This site on a superoxide dismutase from a Bryobacteraceae bacterium posed a mixed chemical problem. Hydrophobic side chains from helices and a strand lay among serines, backbone groups and charged residues, so the antibody Fv had to cover greasy surface while satisfying the polar groups beside it.

Target: MRILSVLTPKSTANRSDFERLSLSEEKTLWQLYAGHKVREMYFQPEPIKVVLVWEEENISKVSELLATLPMVQEDLFSIELIHLGPWMPLQALFREEALQ

Starting Fv: VH: QVQLQQSDAELVKPGASVKISCKASGYNSTKPGLHWVKQKPEQGLEWIGYISMRYGRTKYNEKFKGKATLTADKSSSTAYMQLNSLTSEDSAVYFCKMLLNIYWGQGTTLTVSS VL: DIVMTQSQKFMSTSLGNRVSVTCKASQNIGVYVAWFQQKPGQSPKTLIYSASNRYSGVPDRFTGSGSGTDFTLTINNVQSEDLAEYFCQQHKETPETFGGGTKLEIK

Modelled complex:
Amino acid sequence: MRILSVLTPKSTANRSDFERLSLSEEKTLWQLYAGHKVREMYFQPEPIKVVLVWEEENISKVSELLATLPMVQEDLFSIELIHLGPWMPLQALFREEALQ
Amino acid sequence: QVQLQQSDAELVKPGASVKISCKASGYNSTKPGLHWVKQKPEQGLEWIGYISMRYGRTKYNEKFKGKATLTADKSSSTAYMQLNSLTSEDSAVYFCKMLLNIYWGQGTTLTVSS
Amino acid sequence: DIVMTQSQKFMSTSLGNRVSVTCKASQNIGVYVAWFQQKPGQSPKTLIYSASNRYSGVPDRFTGSGSGTDFTLTINNVQSEDLAEYFCQQHKETPETFGGGTKLEIK
Repeated sequence: MRILSVLTPKSTANRSDFERLSLSEEKTLWQLYAGHKVREMYFQPEPIKVVLVWEEENISKVSELLATLPMVQEDLFSIELIHLGPWMPLQALFREEALQ
Repeated sequence: QVQLQQSDAELVKPGASVKISCKASGYNSTKPGLHWVKQKPEQGLEWIGYISMRYGRTKYNEKFKGKATLTADKSSSTAYMQLNSLTSEDSAVYFCKMLLNIYWGQGTTLTVSS
Repeated sequence: DIVMTQSQKFMSTSLGNRVSVTCKASQNIGVYVAWFQQKPGQSPKTLIYSASNRYSGVPDRFTGSGSGTDFTLTINNVQSEDLAEYFCQQHKETPETFGGGTKLEIK
């Protein structure tokens, strides 16, 4: 199952907190990436957002893995989760008129 | 499976202090951030604060500064909440919970009675 | 602090009906709303995170919707085990804040 998480800095988060945690955050993200839990990682520079694409069985498991991130543990982010399904419009390729 | 196991119910006198524990167990959740929540009967929930088990950092709701003190023992994966100068207003059920609301403890009932 | 308001303290319904529990935030909080179920004598159980994402073990008949300031938890085909209190919670900013709860009764 593919799940998208969008992490947005909370208004109370300070730049110094992000700088202090940056190395431990990157080490944790690398382990998740190398372990095939995080498939893609993106950084939106303005406004600042972290975008992670997960491979896991459900939303609850993704939340467990997010909770291992140092910056998440320090309550620095507002987190949105989005379940990603298959590209449904692709089904048009299997209609009778397309198979001709 | 991750579990949050809290200490038993407490019956205490006004003016006393109490220390409630929350032990995290399970795989790969070795250093979870833990939140504490107060629930009074027939009332809503109030967030007390959180503690980062990994770093020991705390953040408190202003309402509970001076009332609650959060600590952790990283080696036992146990978080503690100490409540001081107890009054009847502190009688409630106290929950610990993990980040992103993944798991809740079973609750610890505190009764402050003269 | 962001105030979460559940204007209905009590709701009554019959088995198989559809009910909607509403929650209003004092400011725009995007989709940063969670919903909890608490059965009598039990700890809360998280149903939904980020307005619409069901957690593991939550039946499909529970759906969350809304963004901005107005949020809804809808329970379709109400079952006897849905007798509980339902809370909303914002997770946009610290401190986390909770709605006052809505008790669902089943006739």

Nothing here was measured: the structures were predicted, and every binding outcome was inferred from them. Numbering is sequential along each chain. Antibody residues are marked heavy or light, and unmarked residues belong to the target. Each design was built on and compared with the reference, the best design up to that point.

## Design 1

Under heavy L100I and light T94L, predicted affinity went down. Heavy Ile100 still lay against target Ser63, Leu66 and Ile79. Light Thr94 had hydrogen-bonded to Lys10 and Asp75, which leucine only grazed. Losing that hydroxyl was a plausible cost, though the edits were not separated.

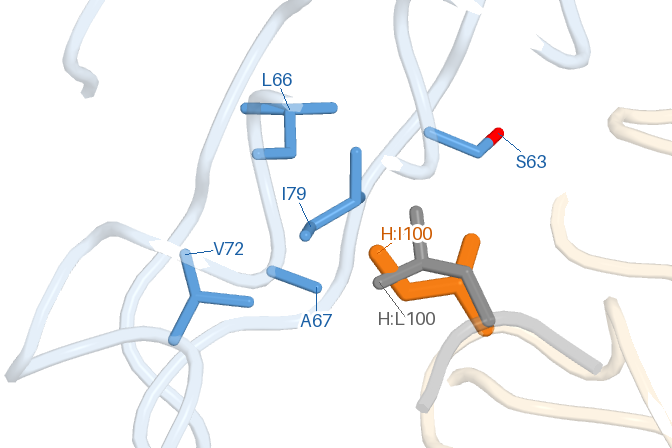
Heavy L100I near Ser63, Leu66 and Ile79, with the old side chain gray, the new one orange and target residues blue. The close-ups each come from a single predicted structure, whose polar contacts are dashed; the text goes by what most predictions agree on, which may be fewer bonds.

## Design 2

In simulations, the heavy I102K and light E93D variant was predicted to bind less favorably than the reference. Heavy Ile102 had rested on target Ser63 and Glu64; lysine lay against Ser60 instead and formed no salt bridge. The shorter light Asp93 kept a hydrogen bond to Ser11 but lost the one to its backbone. Light Tyr55 also let go of Ser63.

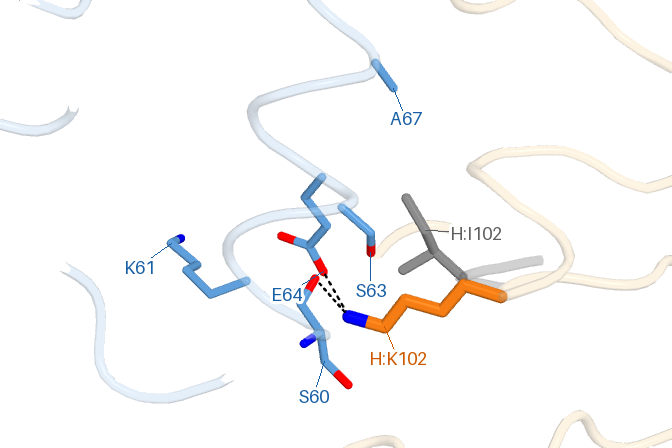
Heavy I102K near target Ser60, Ser63 and Glu64.

## Design 3

With heavy K59N and L100I, predicted recognition was poorer. Heavy Lys59 had only brushed target Thr12, and asparagine found no lasting partner. Heavy Ile100 again kept leucine's neighbors. Its recurrence suggested that branching near the backbone fitted less well here, but it was never tested alone.

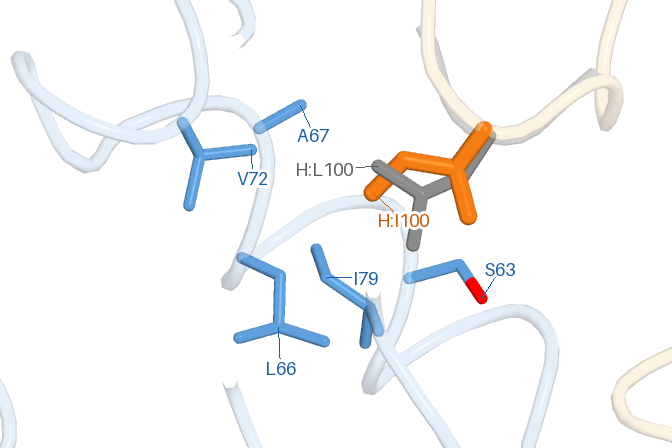
Heavy L100I near target Ser63, Leu66 and Ile79.

## Design 4

Heavy L100Q with light V31Y was predicted to bind much more loosely. Heavy Gln100 retained target Ile79 but gave up Ser63 and Leu66, while heavy Leu99 lost Val72. Light Tyr31 touched Glu80, as valine had. A polar amide in a hydrophobic patch seemed the likelier cause, although the bulky tyrosine could have contributed.

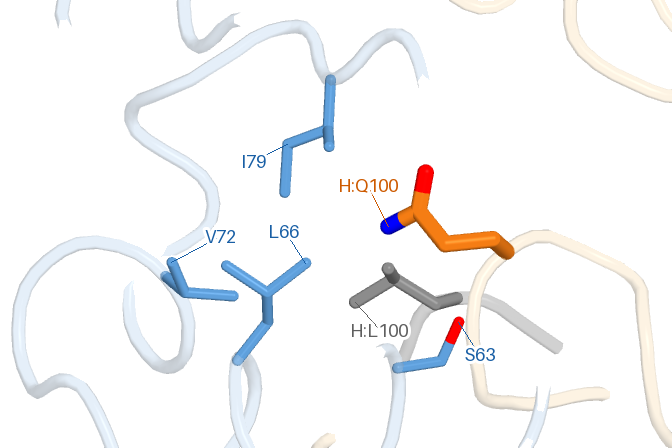
Heavy L100Q near target Ser63, Leu66, Val72 and Ile79.

## Design 5

Under light Y49D and N53Y, computed affinity fell. Light Tyr49, a framework residue, had covered target Leu81, and aspartate left it. Light Tyr53 reached further, to Ile82 and His83, but lacked asparagine's hydrogen bond to the Leu81 backbone. The wider reach apparently did not offset the losses, which included the bond from light Tyr55 to Ser63.

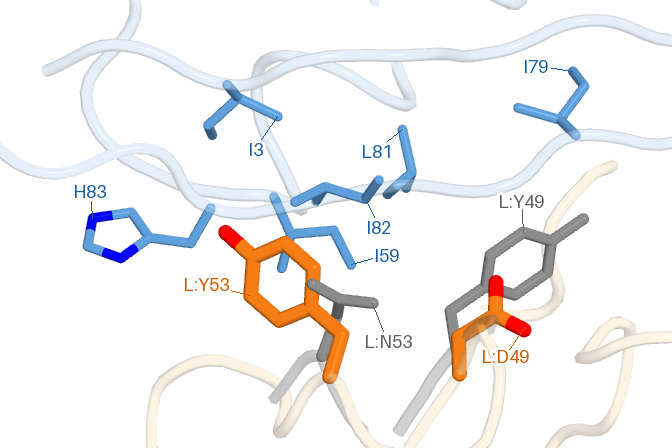
Light N53Y and Y49D near target Ile59, Leu81, Ile82 and His83.

## Design 6

In simulations, heavy R54G was predicted to bind about as favorably as the reference. The arginine had only skimmed target Thr28, Thr68, Pro70 and Gln73, so removing it probably sacrificed little. The edit was not kept.

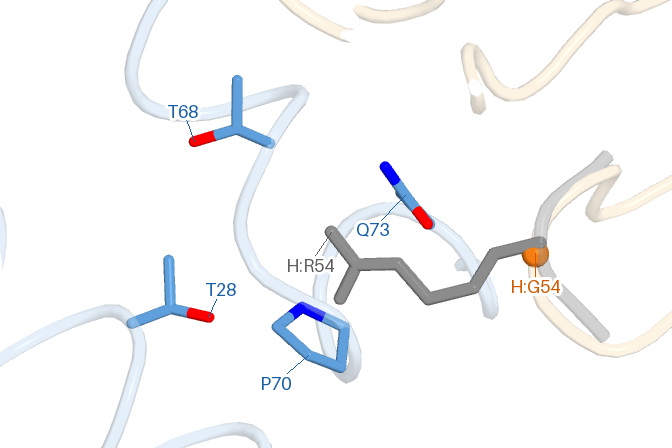
Heavy R54G near target Thr28, Thr68, Pro70 and Gln73.

## Design 7

In the heavy K59D variant, predicted recognition was intact. The faint contact with target Thr12 vanished. Elsewhere, heavy Arg54 engaged Pro70 and Gln73, while light Thr94 released Lys10. Charge at heavy 59 seemed to matter little, and the reference stayed.

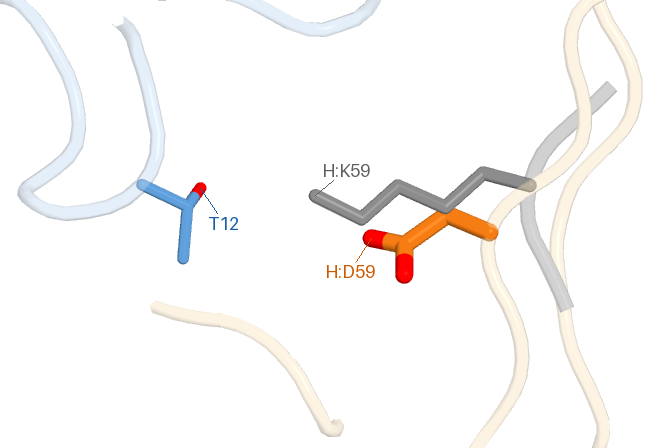
Heavy K59D near target Thr12.

## Design 8

Light Y55Q with light T94I was predicted to bind more loosely. Light Tyr55 had leaned on target Ile59 and hydrogen-bonded to Ser63; glutamine only grazed Ile59 and Ser60. Light Ile94, like leucine earlier, could not bond to Lys10 or Asp75. Either lost hydroxyl, or the missing ring, could have explained the decline.

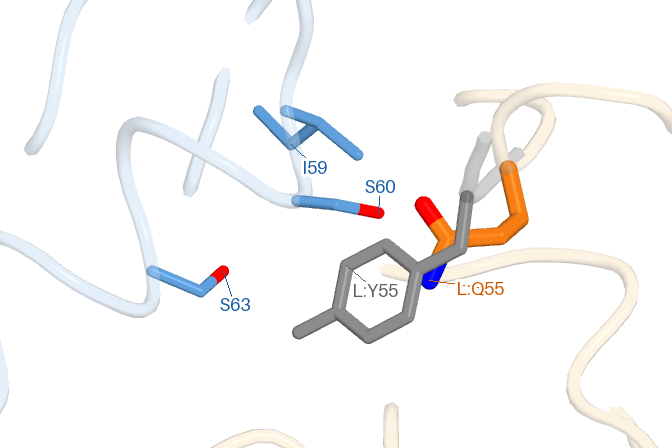
Light Y55Q near target Ile59, Ser60 and Ser63.

## Design 9

Under heavy N28Q, predicted affinity held steady, and the edit was set aside. Neither amide engaged the target. The bond from light Thr94 to Lys10 disappeared again without evident cost, suggesting that it was dispensable.

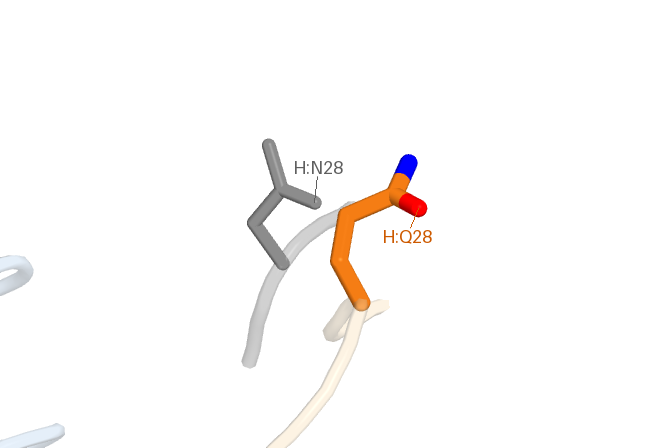
Heavy N28Q, with no target residue close enough to be drawn.

## Design 10

In simulations, heavy T30N with light N53A was predicted to bind more favorably and became the reference. Heavy Asn30 touched target Thr68, where threonine had had no partner. Light Ala53 stayed against Ile59 and Leu81 but gave up the bond to the Leu81 backbone. A small nonpolar group may have suited those hydrophobic neighbors, though either edit could have supplied the gain.

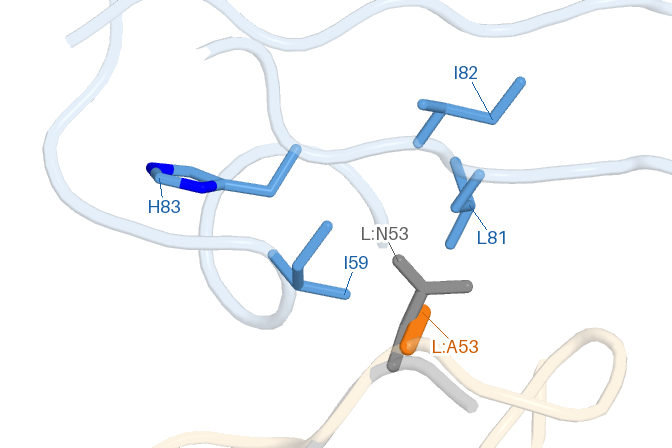
Light N53A near target Ile59 and Leu81.

## Design 11

With heavy R57D and light S56A, predicted recognition was essentially unchanged, and neither was kept. Heavy Arg57 had paired with target Glu74 while sitting near the like-charged Arg20. Aspartate reversed this, pairing with Arg20 and crowding Glu74, so attraction and repulsion probably traded evenly. Light Ala56 lost serine's side-chain bond to Ser60, but kept the backbone bond and touched Asn58.

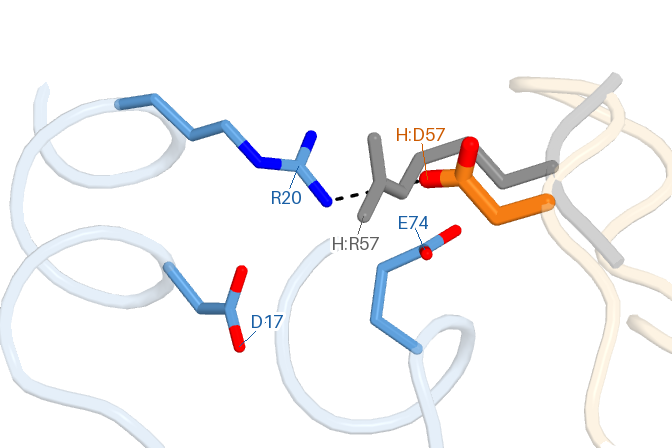
Heavy R57D near target Asp17, Arg20 and Glu74.

## Design 12

Light A53N with light E93D was predicted to bind more loosely. Light Asn53 restored the bond to the target Leu81 backbone. Light Asp93 kept glutamate's hydrogen bonds to Ser11 but packed less closely. The result fitted a preference for alanine at light 53, but the aspartate had also appeared in design 2 and could have shared the blame.

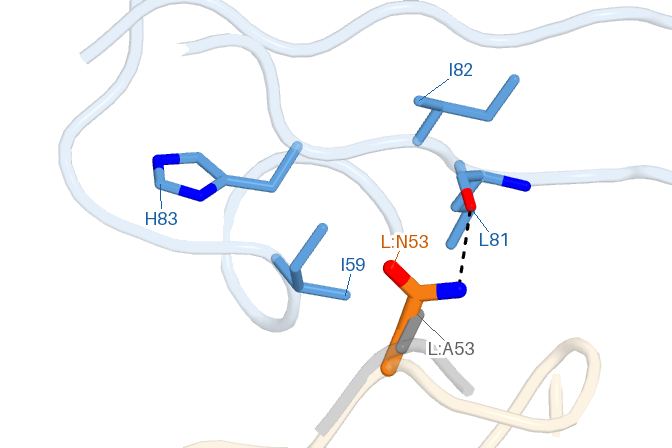
Light A53N near target Ile59 and Leu81.

## Design 13

Under heavy I102V, computed affinity stayed level. Valine preserved the contacts with target Ser63 and Glu64 that lysine had abandoned, suggesting that a compact hydrophobe was enough. The reference kept isoleucine.

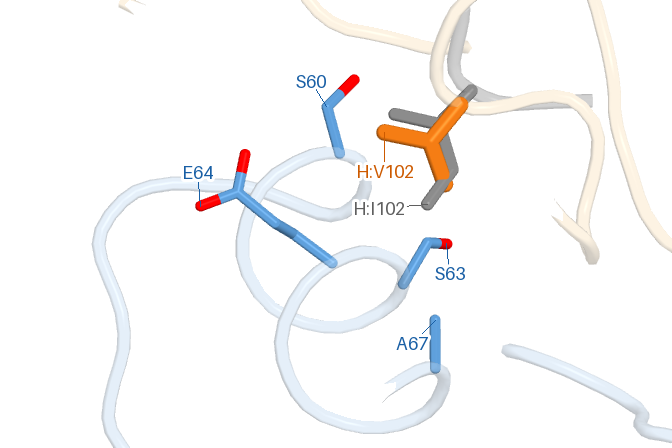
Heavy I102V near target Ser63 and Glu64.

## Design 14

In simulations, light A53V with light Y55F was predicted to bind less favorably than the reference. Light Val53, despite being larger, lost target Leu81 and touched only Ile59. Light Phe55 kept its ring on Ile59 but had no hydroxyl for Ser63. Each edit removed a contact, and their shares remained unknown.

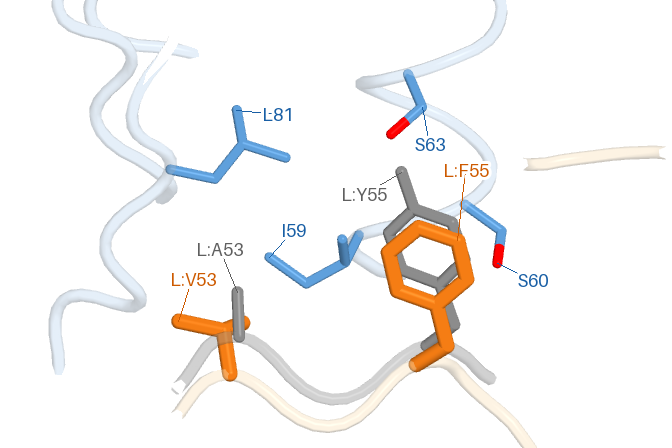
Light Y55F and A53V near target Ile59, Ser63 and Leu81.

## Design 15

With heavy Y50L and L99V, predicted recognition was better, and both were carried forward. Heavy Leu50 stayed against target Glu74 and Asp75 without tyrosine's bond to the Glu74 backbone, which heavy Lys59 now bonded instead. Heavy Val99 kept Val72 and exchanged Gln73 for Ala67. The smaller side chains may have seated this face more comfortably, but neither was tested alone.

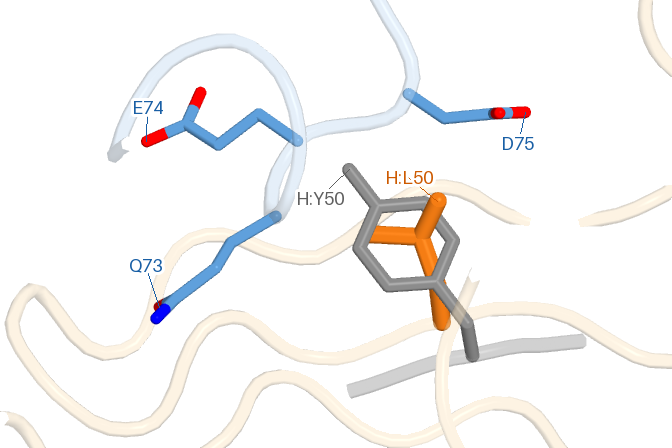
Heavy Y50L near target Gln73, Glu74 and Asp75.

## Design 16

Light P95H was predicted to bind more tightly and joined the reference. Neither proline nor histidine held contact with the target, so the effect was presumably indirect. Neighboring light Thr94 gained a bond to the Asp75 backbone, perhaps because the loop was freed from proline's constraint. Heavy Arg54 also engaged Pro70 and Gln73, while heavy Lys59 released Glu74.

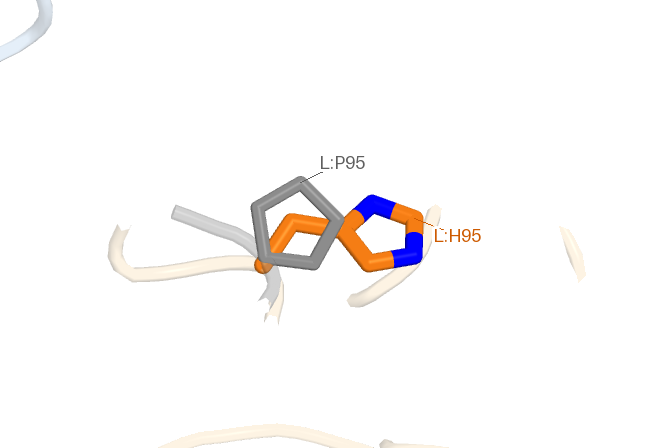
Light P95H, with no target residue close enough to be drawn.

## Design 17

Under heavy L100F, predicted affinity dropped. The ring kept target Ser63, Leu66 and Ile79, lost Ala67, and reached Val72 and Leu81. The broader contact did not explain the decline. Taken with the isoleucine and glutamine designs, it suggested that leucine's shape mattered as well as its hydrophobicity.

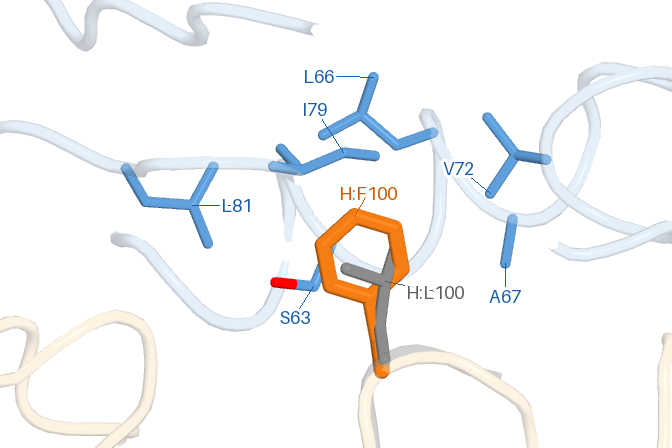
Heavy L100F near target Leu66, Ala67, Val72, Ile79 and Leu81.

## What the target asked of a binder

Design 16 was the best overall, predicted to bind far better than the start, with a confidently modelled interface. It carried heavy T30N, Y50L and L99V and light N53A and P95H.

Final Fv: VH: QVQLQQSDAELVKPGASVKISCKASGYNSNKPGLHWVKQKPEQGLEWIGLISMRYGRTKYNEKFKGKATLTADKSSSTAYMQLNSLTSEDSAVYFCKMVLNIYWGQGTTLTVSS VL: DIVMTQSQKFMSTSLGNRVSVTCKASQNIGVYVAWFQQKPGQSPKTLIYSASARYSGVPDRFTGSGSGTDFTLTINNVQSEDLAEYFCQQHKETHETFGGGTKLEIK

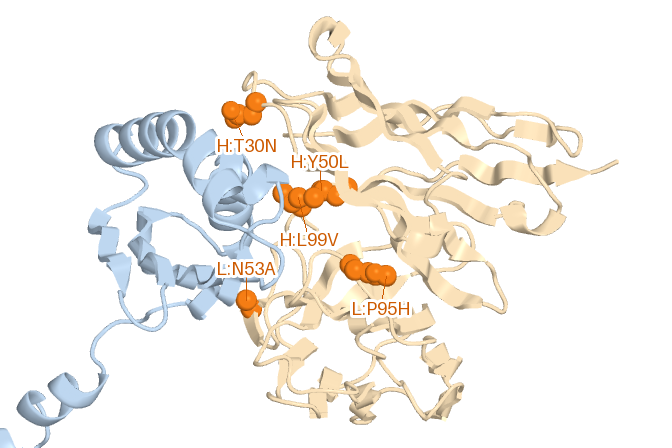
The final complex, with the target pale blue, the binder pale orange and side chains changed from the start as orange spheres.

The predictions favored a modestly sized aliphatic center: heavy Leu100 against target Leu66, Ala67 and Ile79, heavy Val99 against Ala67 and Val72, and isoleucine or valine at heavy 102 against Ser63 and Glu64. Light Tyr49 and Ala53 covered Leu81, light Tyr55 offered a ring to Ile59 and a hydroxyl to Ser63, and heavy Leu50 lay against Glu74.

At the polar edge, they favored light Glu93 at Ser11 and light Thr94 at Asp75, with histidine at light 95. Heavy 28, 54, 57 and 59 tolerated the edits of designs 6, 7, 9 and 11 without gaining from them.

The predictions argued against an aromatic, polar or beta-branched residue at heavy 100, lysine at heavy 102, aspartate at light 49 or 93, larger residues at light 53, and loss of the hydroxyl at light 55 or 94. Only heavy Phe100 was isolated, so the other cautions rested on paired edits. Overall, the models appeared to favor a close fit over added bulk.